User: The target is 5-formyltetrahydrofolate cyclo-ligase from Flavobacteriales: MKKNQARKKYKAFRNKLSDLKIKKLSNQIFQQSLKLKIWNKYTYMLYRPIKAKKEVDPSGFFEILNSDSKNILYPKINFKKNIINAFLFTNKTKFEINKFGIEEPCDNITFDPKMIEVVFVPLLSFDIEGNRVGYGAGFYDKFLKECDYNILKIGLSFFEPETRIEDTNASDIKLDYCITPQKVFSF

The starting design is a 90-residue minibinder: MFTAEDLIERFRPSGLVDDKSDRVFLEEVRKALEEHPDFSEEQLANFGARIFRGSRDFLEEKREKGIKPSEEELRKAFSKIVRKAVREVL

Co-folded model of the target and the binder:
């Protein structure tokens, strides 16, 4: 399957999900994540789910990380450079909606991407080899190149993997794990 | 505003290995923060990540070798880790 076909297919699947179903599936994804041995790290990058795009809600991940006093980071987009910067979450962090409807931290506590240990990556779909399909701008691929080589890259997906995404390229960065409501995929 | 006290609170409940290791670690961290009251929020956040990763890596290495470091060994190692982190964020 080509990336554009996957984008059309999985956007359509997401559009059929109710808010209640999203909450239930997101909780099941969180429960599956507890099988991974990733919770002994210190610095984790989450994302704020875009409700209009019906993304997996990582609130369960936030709750466990925050209760364990972990460093939690959130992305802020630099639209001039088409890159993501990582920003530290604190109990005083406020979020605002940017011009594209994305919640971003207001604070400017930037974080060295080399010190990030785990990244939870939003995606539309993935395949059995760990390739992922996002919205097409390549923000996370560019960001991950600035990160430590050994960073754990974890996808969160409502849906089963495709057998193969055909039009991958050398600049694409594979996942280490992807978590679905039914199981954890390791690559 | 992210402060030195905010950083200390993030380490307090984590429990690196045991109470002795946590106590010695926090003592060395507090000394460095007292010497650098002018750290920016960005410096504090990046300093915190460096000292946590360095101290965790040290303790894991000792655990893998079956070594329980003395308080003196902990203080020496954590002091070195903290001083390095200070240099790297300045």
């Amino acid at each position: 399957m080509k990336k554009n076909q996957a984008r059309k297919k999985y956007k359509a699947f997401r559009n059929k999900l109710s808010d209640l179903k999203i909450k239930k599936l997101s909780n099941q994804i969180f429960q599956q994540s507890l099988k991974l041995k990733i919770w002994n790290k210190y610095t984790y990058m989450l994302y704020r789910p875009i409700k209009a795009k019906k993304e997996v809600d990582p609130s369960g991940f936030f709750e466990i990380l925050n209760s364990d006093s972990k460093n939690i980071l959130y992305p802020k987009i630099n639209f001039k450079k088409n890159i993501i910067n990582a920003f530290l979450f604190t109990n005083k962090t406020k979020f605002e909606i940017n011009k594209f409807g994305i919640e971003e931290p207001c604070d400017n506590i930037t974080f060295d991407p080399k010190m990030i240990e785990v990244v939870f990556v939003p995606l539309l779909s993935f395949d059995i080899e760990g390739n992922r399909v996002g919205y097409g701008a390549g923000f996370y691929d560019k960001f991950l190149k600035e990160c430590d080589y050994n960073i754990l890259k974890i996808g969160l997906s409502f849906f089963e993997p495709e057998t193969r995404i055909e039009d991958t390229n050398a600049s694409d960065i594979k996942l280490d794990y992807c978590i679905t409501p039914q199981k954890v995929f390791s690559f | 505003m992210f402060t030195a006290e905010d950083l200390i609170e993030r380490f307090r409940p984590s429990g690196l290995v045991d109470d002795k290791s946590d106590r010695v670690f926090l003592e060395e961290v507090r000394k460095a923060l007292e010497e650098h009251p002018d750290f920016s929020e960005e410096q504090l956040a990046n300093f915190g990540a460096r000292i946590f990763r360095g101290s965790r890596d040290f303790l894991e290495e000792k655990r893998e070798k079956g070594i329980k470091p003395s308080e003196e060994e902990l203080r020496k190692a954590f002091s070195k880790i903290v001083r390095k982190a200070v240099r790297e964020v300045l």

Where do they meet?

Advisor: The binder's third helix lies along a mostly looped stretch of the target, from I109 to E117. Binder N46 hydrogen-bonds to the backbone there, A49 rests against target F111 and M115, and R50 and R56 form salt bridges with target D112 and E117, respectively. Binder F11 and F52 share target Y42, while binder F2 covers target L88 and T90. All structures and binding effects here are computed, so they are plausible estimates rather than measurements.

User: Is F2Q with A49M tolerated without loss of predicted affinity?

Advisor: No, predicted affinity falls sharply, and the start remains the current lead. The variant cannot be placed on the target with confidence. Glutamine may be too polar to replace a ring against target L88, or methionine too long for the space by target F111 and M115.

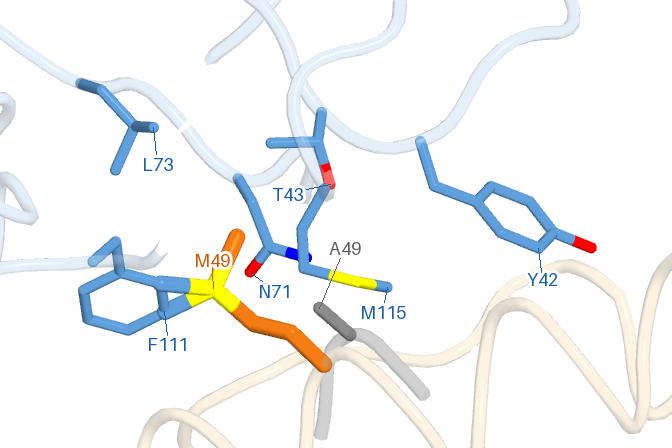
A49M is shown with the old side chain in gray, the new one in orange, and target residues including F111 and M115 in blue. Each close-up shows one of several predicted models, with close polar atoms joined by dashes; only those that persist from model to model count as bonds in the text.

User: Is E42S expected to raise, lower or preserve binding?

Advisor: It raises predicted binding and becomes the current lead. In the third helix, glutamate hydrogen-bonds to target T110; serine does so too and adds a bond to that residue's backbone. A short hydroxyl side chain probably fits closer against this loop. Elsewhere, binder R10 meets target L88, and binder S14 bonds to the backbone of target D68.

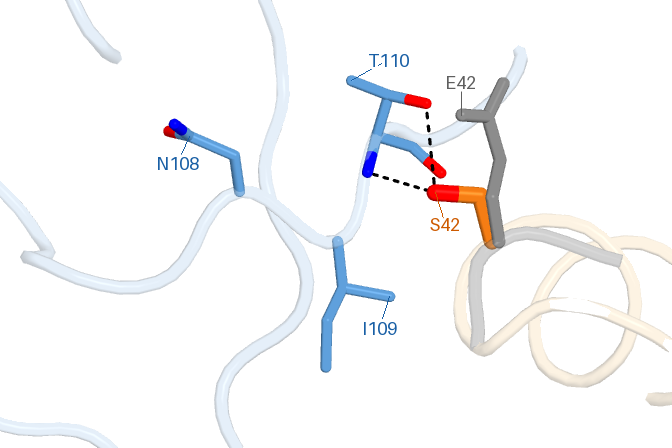
E42S is shown beside target N108, I109 and T110.

User: Is modelled binding impaired by A32G with F52Y?

Advisor: No, it is predicted to stay about the same, and neither mutation is carried forward. Position 32, in the second helix, has no lasting target contact either way. Tyrosine at 52 lies against target Y42 as phenylalanine does, suggesting that its hydroxyl adds little. Binder R10 loses touch with target L88.

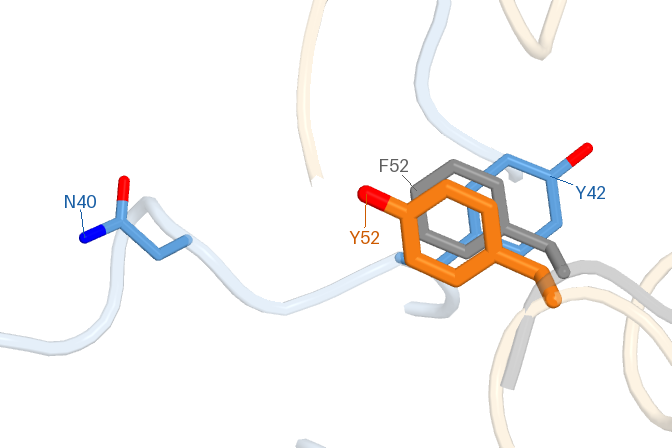
F52Y is shown with target N40 and Y42.

User: How do the predictions classify F2L with G48A: affinity-enhancing, affinity-reducing or neutral?

Advisor: Affinity-reducing, as modelled, so the current lead stands. Binder F2 covers target L88, T90 and I109, whereas leucine only grazes L88 and I109, so the broad ring may matter. Position 48 loses its faint contact with target Y42, and binder R10 and S14 lose hydrogen bonds. Either mutation could be responsible.

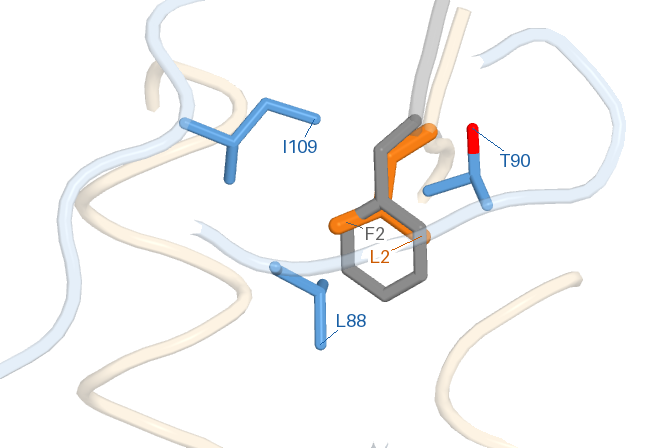
F2L is shown with target L88, T90 and I109.

User: Does S14K with S42W compromise predicted binding relative to the current lead?

Advisor: Yes, the computed loss is large, and both are dropped. Binder K14 trades a backbone hydrogen bond for a salt bridge with target D68, and W42 keeps the bonds to target T110 while leaning on I109. Binder R10 does leave target L88, and binder R56 nears the like-charged target K41, but the contacts only partly explain such a loss.

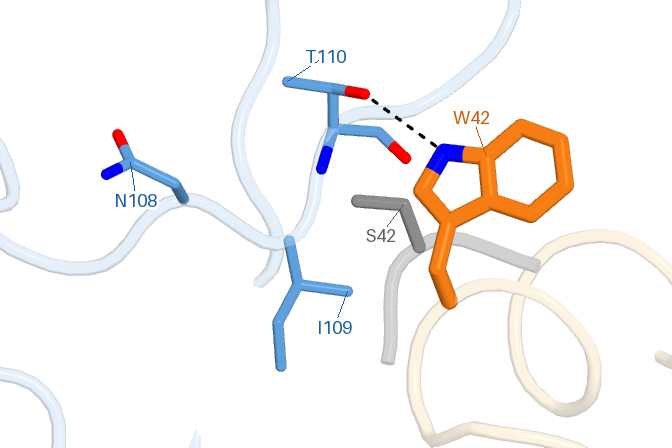
S42W is shown beside target N108, I109 and T110.

User: Can the binder take F11L with P13A without losing predicted affinity?

Advisor: Yes, and predicted affinity even improves, making this the current lead, with E42S retained. Both positions lie in the first helix. Binder F11 only brushes target Y42 in the preceding lead, whereas leucine settles against it. Alanine touches target S69 more lightly than proline, and binder S14 exchanges its bond to target D68 for contact with Y42. Leucine may fit better, or removing proline may relax the helix.

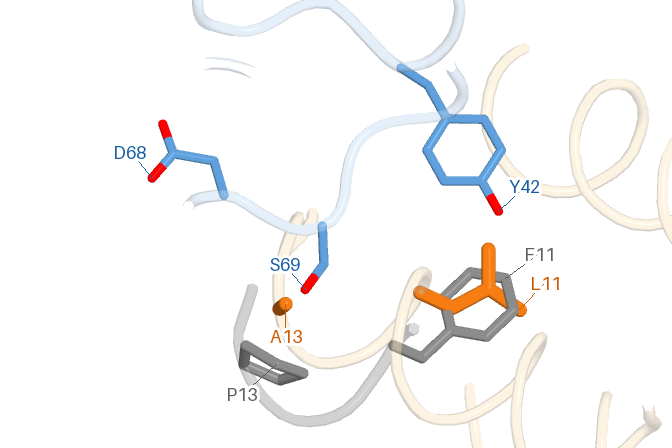
P13A and F11L are shown with target Y42, D68 and S69.

User: Does S14V with F52M raise, lower or preserve computed binding?

Advisor: It raises computed binding, and both mutations join the current lead. Each position contacts target Y42 before and after. Nonpolar valine and flexible methionine plausibly enclose that ring better, though neither can be credited alone. Binder R56 also gives up its salt bridge with target E117 and bonds to the backbone of target N40, close to the positive K70.

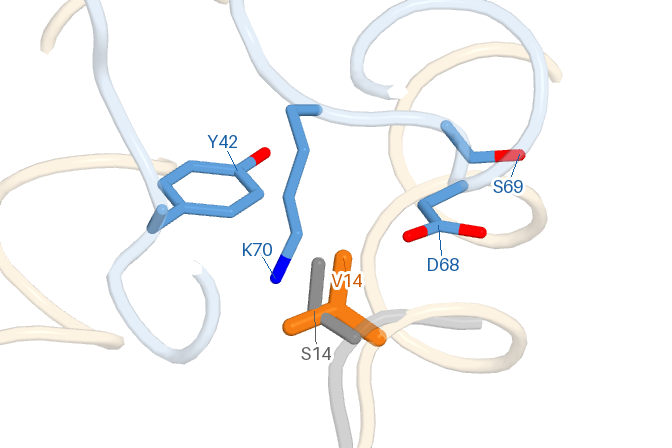
S14V is shown with target Y42, D68, S69 and K70.

User: Do M1Y and R56Y together impair predicted binding?

Advisor: Yes, it is predicted to weaken, so neither is kept. Tyrosine at the binder's N-terminus makes fuller contact with target K92, and binder A49 reaches target Y42. However, Y56 merely skims target N40, where arginine makes a hydrogen bond. That loss may outweigh the added packing.

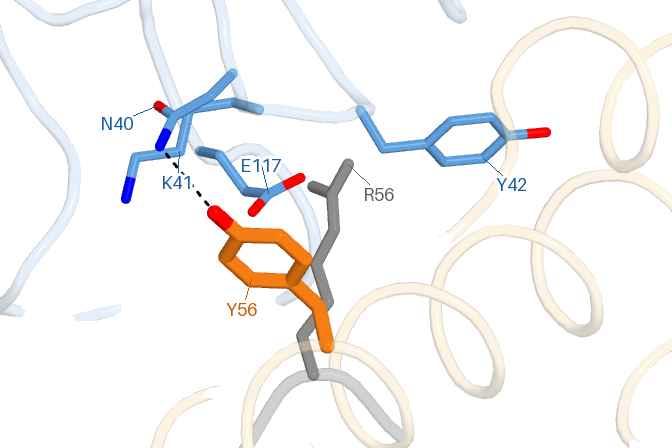
R56Y is shown with target N40, K41, Y42 and E117.

User: Is A13S with A49I modelled as affinity-enhancing, affinity-reducing or neutral?

Advisor: Strongly affinity-reducing in the prediction, leaving the current lead unchanged. Position 13 stays in marginal contact with target S69. Isoleucine at 49 keeps target F111 and M115 and adds Y42, but binder L11 loses Y42 and binder N46 loses F111. The branched side chain seems to wedge these residues away from the target.

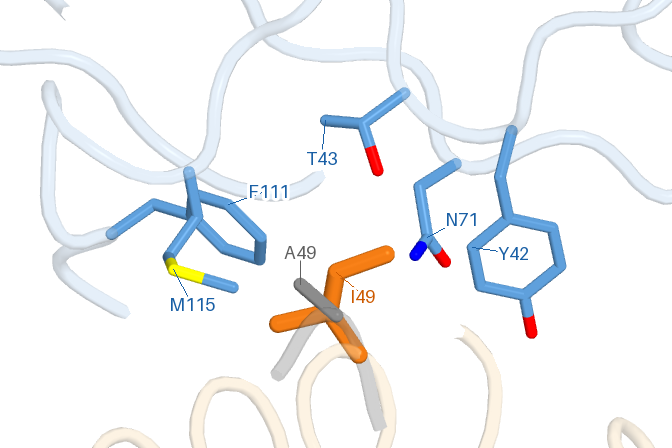
A49I is shown among target Y42, T43, F111 and M115.

User: Against the current lead, does R50M with R53W compromise expected binding?

Advisor: Yes, expected binding declines, and the design is set aside. Both replacements still lie against target M115. Gone are the salt bridges from binder R50 to target D112 and from binder R53 to target D148, along with R53's bond to the backbone of target K114. Tryptophan touches target E117 and D148, but these acidic residues probably prefer a positive partner.

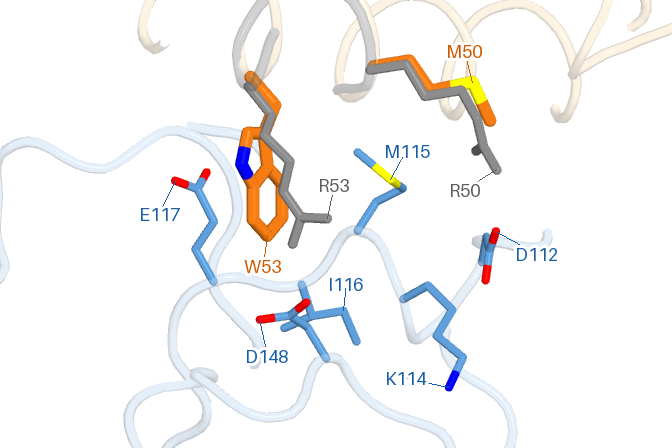
R53W and R50M are shown with target D112, K114, M115, E117 and D148.

User: Is R50N with M52L tolerated, as far as predicted affinity goes?

Advisor: No, predicted affinity drops, so the current lead stays. Asparagine retains contact with target M115 but, being neutral, cannot form the salt bridge to D112. Binder R53 also loses its bridge to target D148. Leucine still meets target Y42, so the missing charge pairs are the likelier cause.

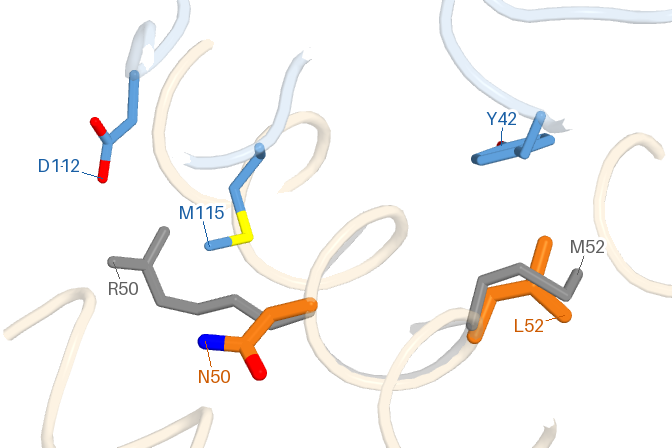
R50N and M52L are shown with target Y42, D112 and M115.

User: Would E41R with R56Q raise, lower or preserve modelled binding?

Advisor: It lowers modelled binding greatly and is not adopted. Binder E41 rests on target I109, and binder R56 bonds to target N40. Neither replacement holds a stable contact, and the binder shifts on the target. These positions, far apart along the third helix, may help to seat it.

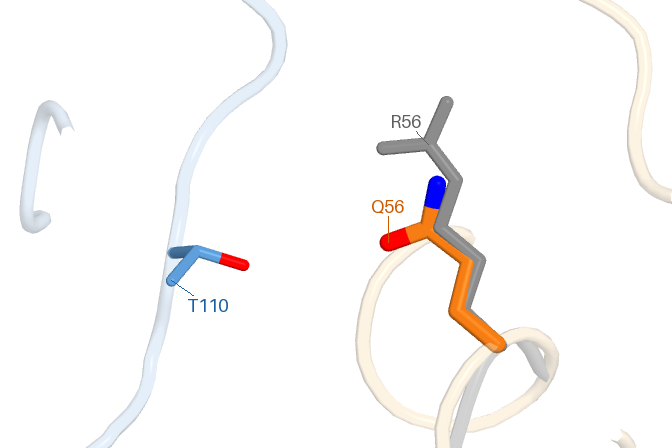
R56Q is shown with target T110, the old binder overlaid on the new pose.

User: Is computed binding impaired by R10V with S42T?

Advisor: Yes, the prediction is much weaker binding, and both are discarded. Valine cannot make arginine's hydrogen bonds to target N71 and the F89 backbone, and sits instead by target Y42, S69 and K70. Threonine lacks serine's bonds to target T110 and lands on L88, while binder F2 leaves target L88 and T90. The interface appears to rearrange when these polar anchors go.

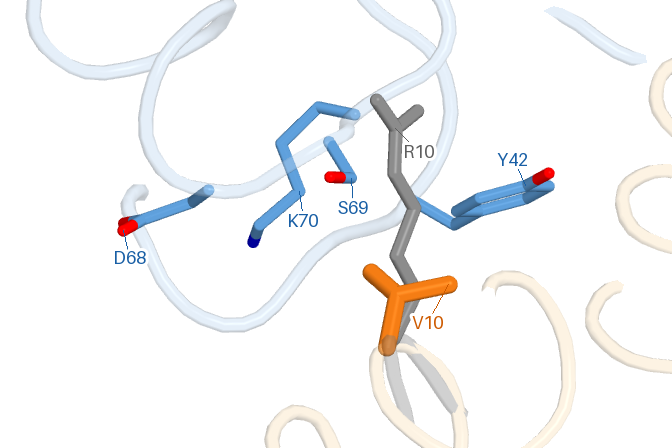
R10V is shown with target Y42, S69 and K70, the old binder overlaid on the new pose.

User: Classify the predicted effect of V14F with S55L: enhancing, reducing or neutral?

Advisor: It greatly reduces predicted affinity, and the current lead holds. Phenylalanine reaches target Y42 and K70, but binder L11 loses Y42, which suggests crowding. Binder R53 loses its bridge to target D148, and binder R56 switches from target N40 to E117. Position 55 makes no consistent target contact, though an indirect effect is possible.

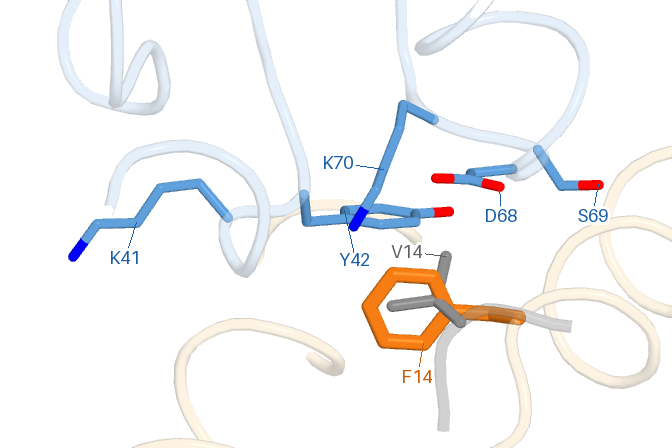
V14F is shown among target K41, Y42, D68, S69 and K70.

User: Does S42T with A49K compromise modelled binding compared with the current lead?

Advisor: Yes, modelled binding suffers severely, and neither is retained. No reliable bound arrangement emerges, so the new contacts are unknown. Lysine would bring a long, charged side chain to the nonpolar target F111 and M115, and threonine's extra methyl might disturb the bonds to target T110.

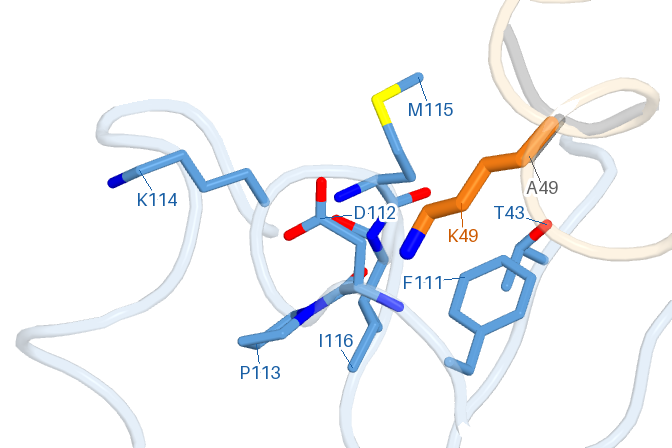
A49K is shown near target F111, D112 and M115, the variant overlaid on the earlier design's pose.

User: Is R10K with A49F tolerated without a fall in expected affinity?

Advisor: No, expected affinity falls steeply, and the current lead is kept. Lysine preserves the hydrogen bond to target N71 but not the one to the F89 backbone. Phenylalanine adds target T43 to F111 and M115, yet binder L11 and N46 lose their packing on target Y42 and F111. The same losses accompany A49I, which points to excess bulk at 49.

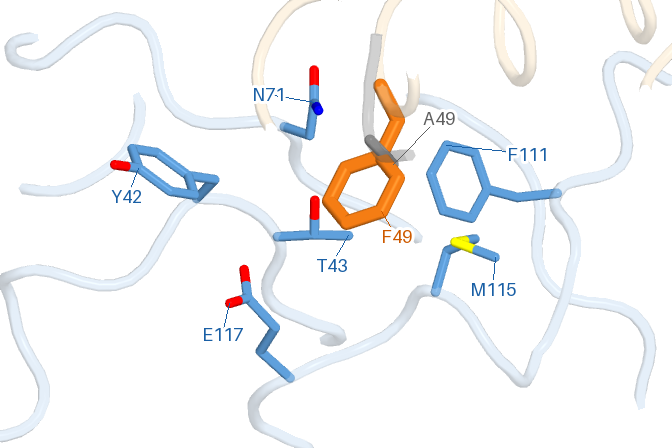
A49F is shown among target Y42, T43, F111 and M115.

User: Does R10S with R53W raise, lower or preserve predicted binding?

Advisor: It lowers predicted binding by a wide margin, so neither is carried forward. Serine bonds to target Y42 and the S69 backbone in place of N71 and F89. Tryptophan again forfeits the bond to target K114 and the salt bridge with D148. Arginine's reach and multiple hydrogen-bond donors may matter at both positions.

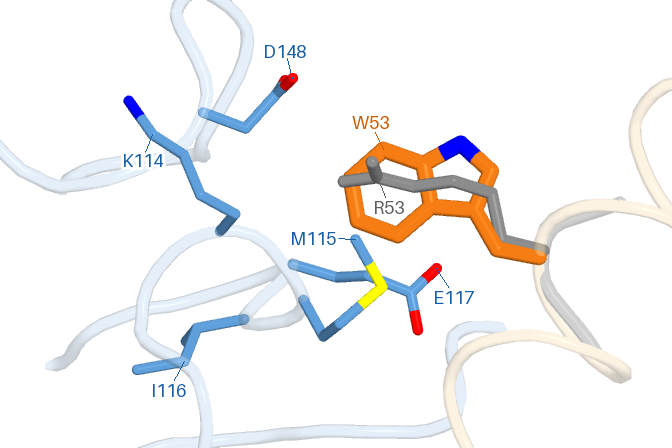
R53W is shown with target K114, M115, E117 and D148.

User: Which design is best overall?

Advisor: The one carrying F11L, P13A, S14V, E42S and F52M, predicted to bind far better than the start: MFTAEDLIERLRAVGLVDDKSDRVFLEEVRKALEEHPDFSESQLANFGARIMRGSRDFLEEKREKGIKPSEEELRKAFSKIVRKAVREVL

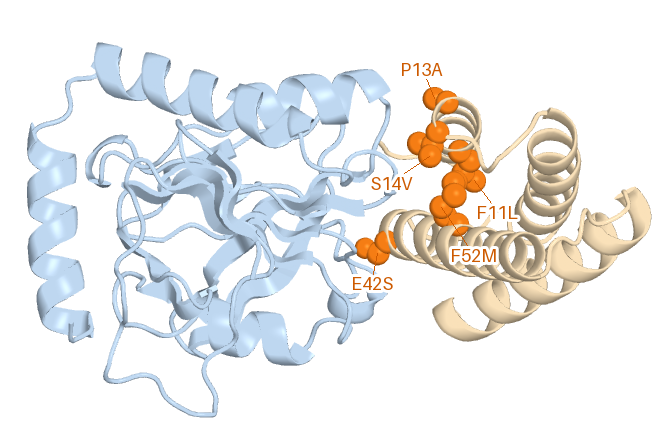
The whole final complex is shown with the target in pale blue, the binder in pale orange, and side chains that differ from the start as orange spheres.

User: What does this target want from a binder?

Advisor: The predictions favor a helix lying close against target residues I109 to M115. On the binder, that means serine at 42 bonding to target T110, asparagine at 46 bonding to the target backbone, and alanines at 45 and 49 against target F111. Around target Y42, they favor moderately sized nonpolar side chains, here binder L11, V14 and M52. Binder F2 supplies a ring over target L88 and T90, and binder E41 rests on target I109.

They also favor binder arginines: R10 for target N71 and F89, R50 for target D112, R53 for target K114 and D148, and R56 for target N40.

Designs fare worse in the predictions when they replace those arginines or F2, enlarge A49, put lysine or phenylalanine at 14, or put threonine or tryptophan at 42. Only E42S is assessed alone, so the other preferences are inferred from paired mutations and modelled contacts.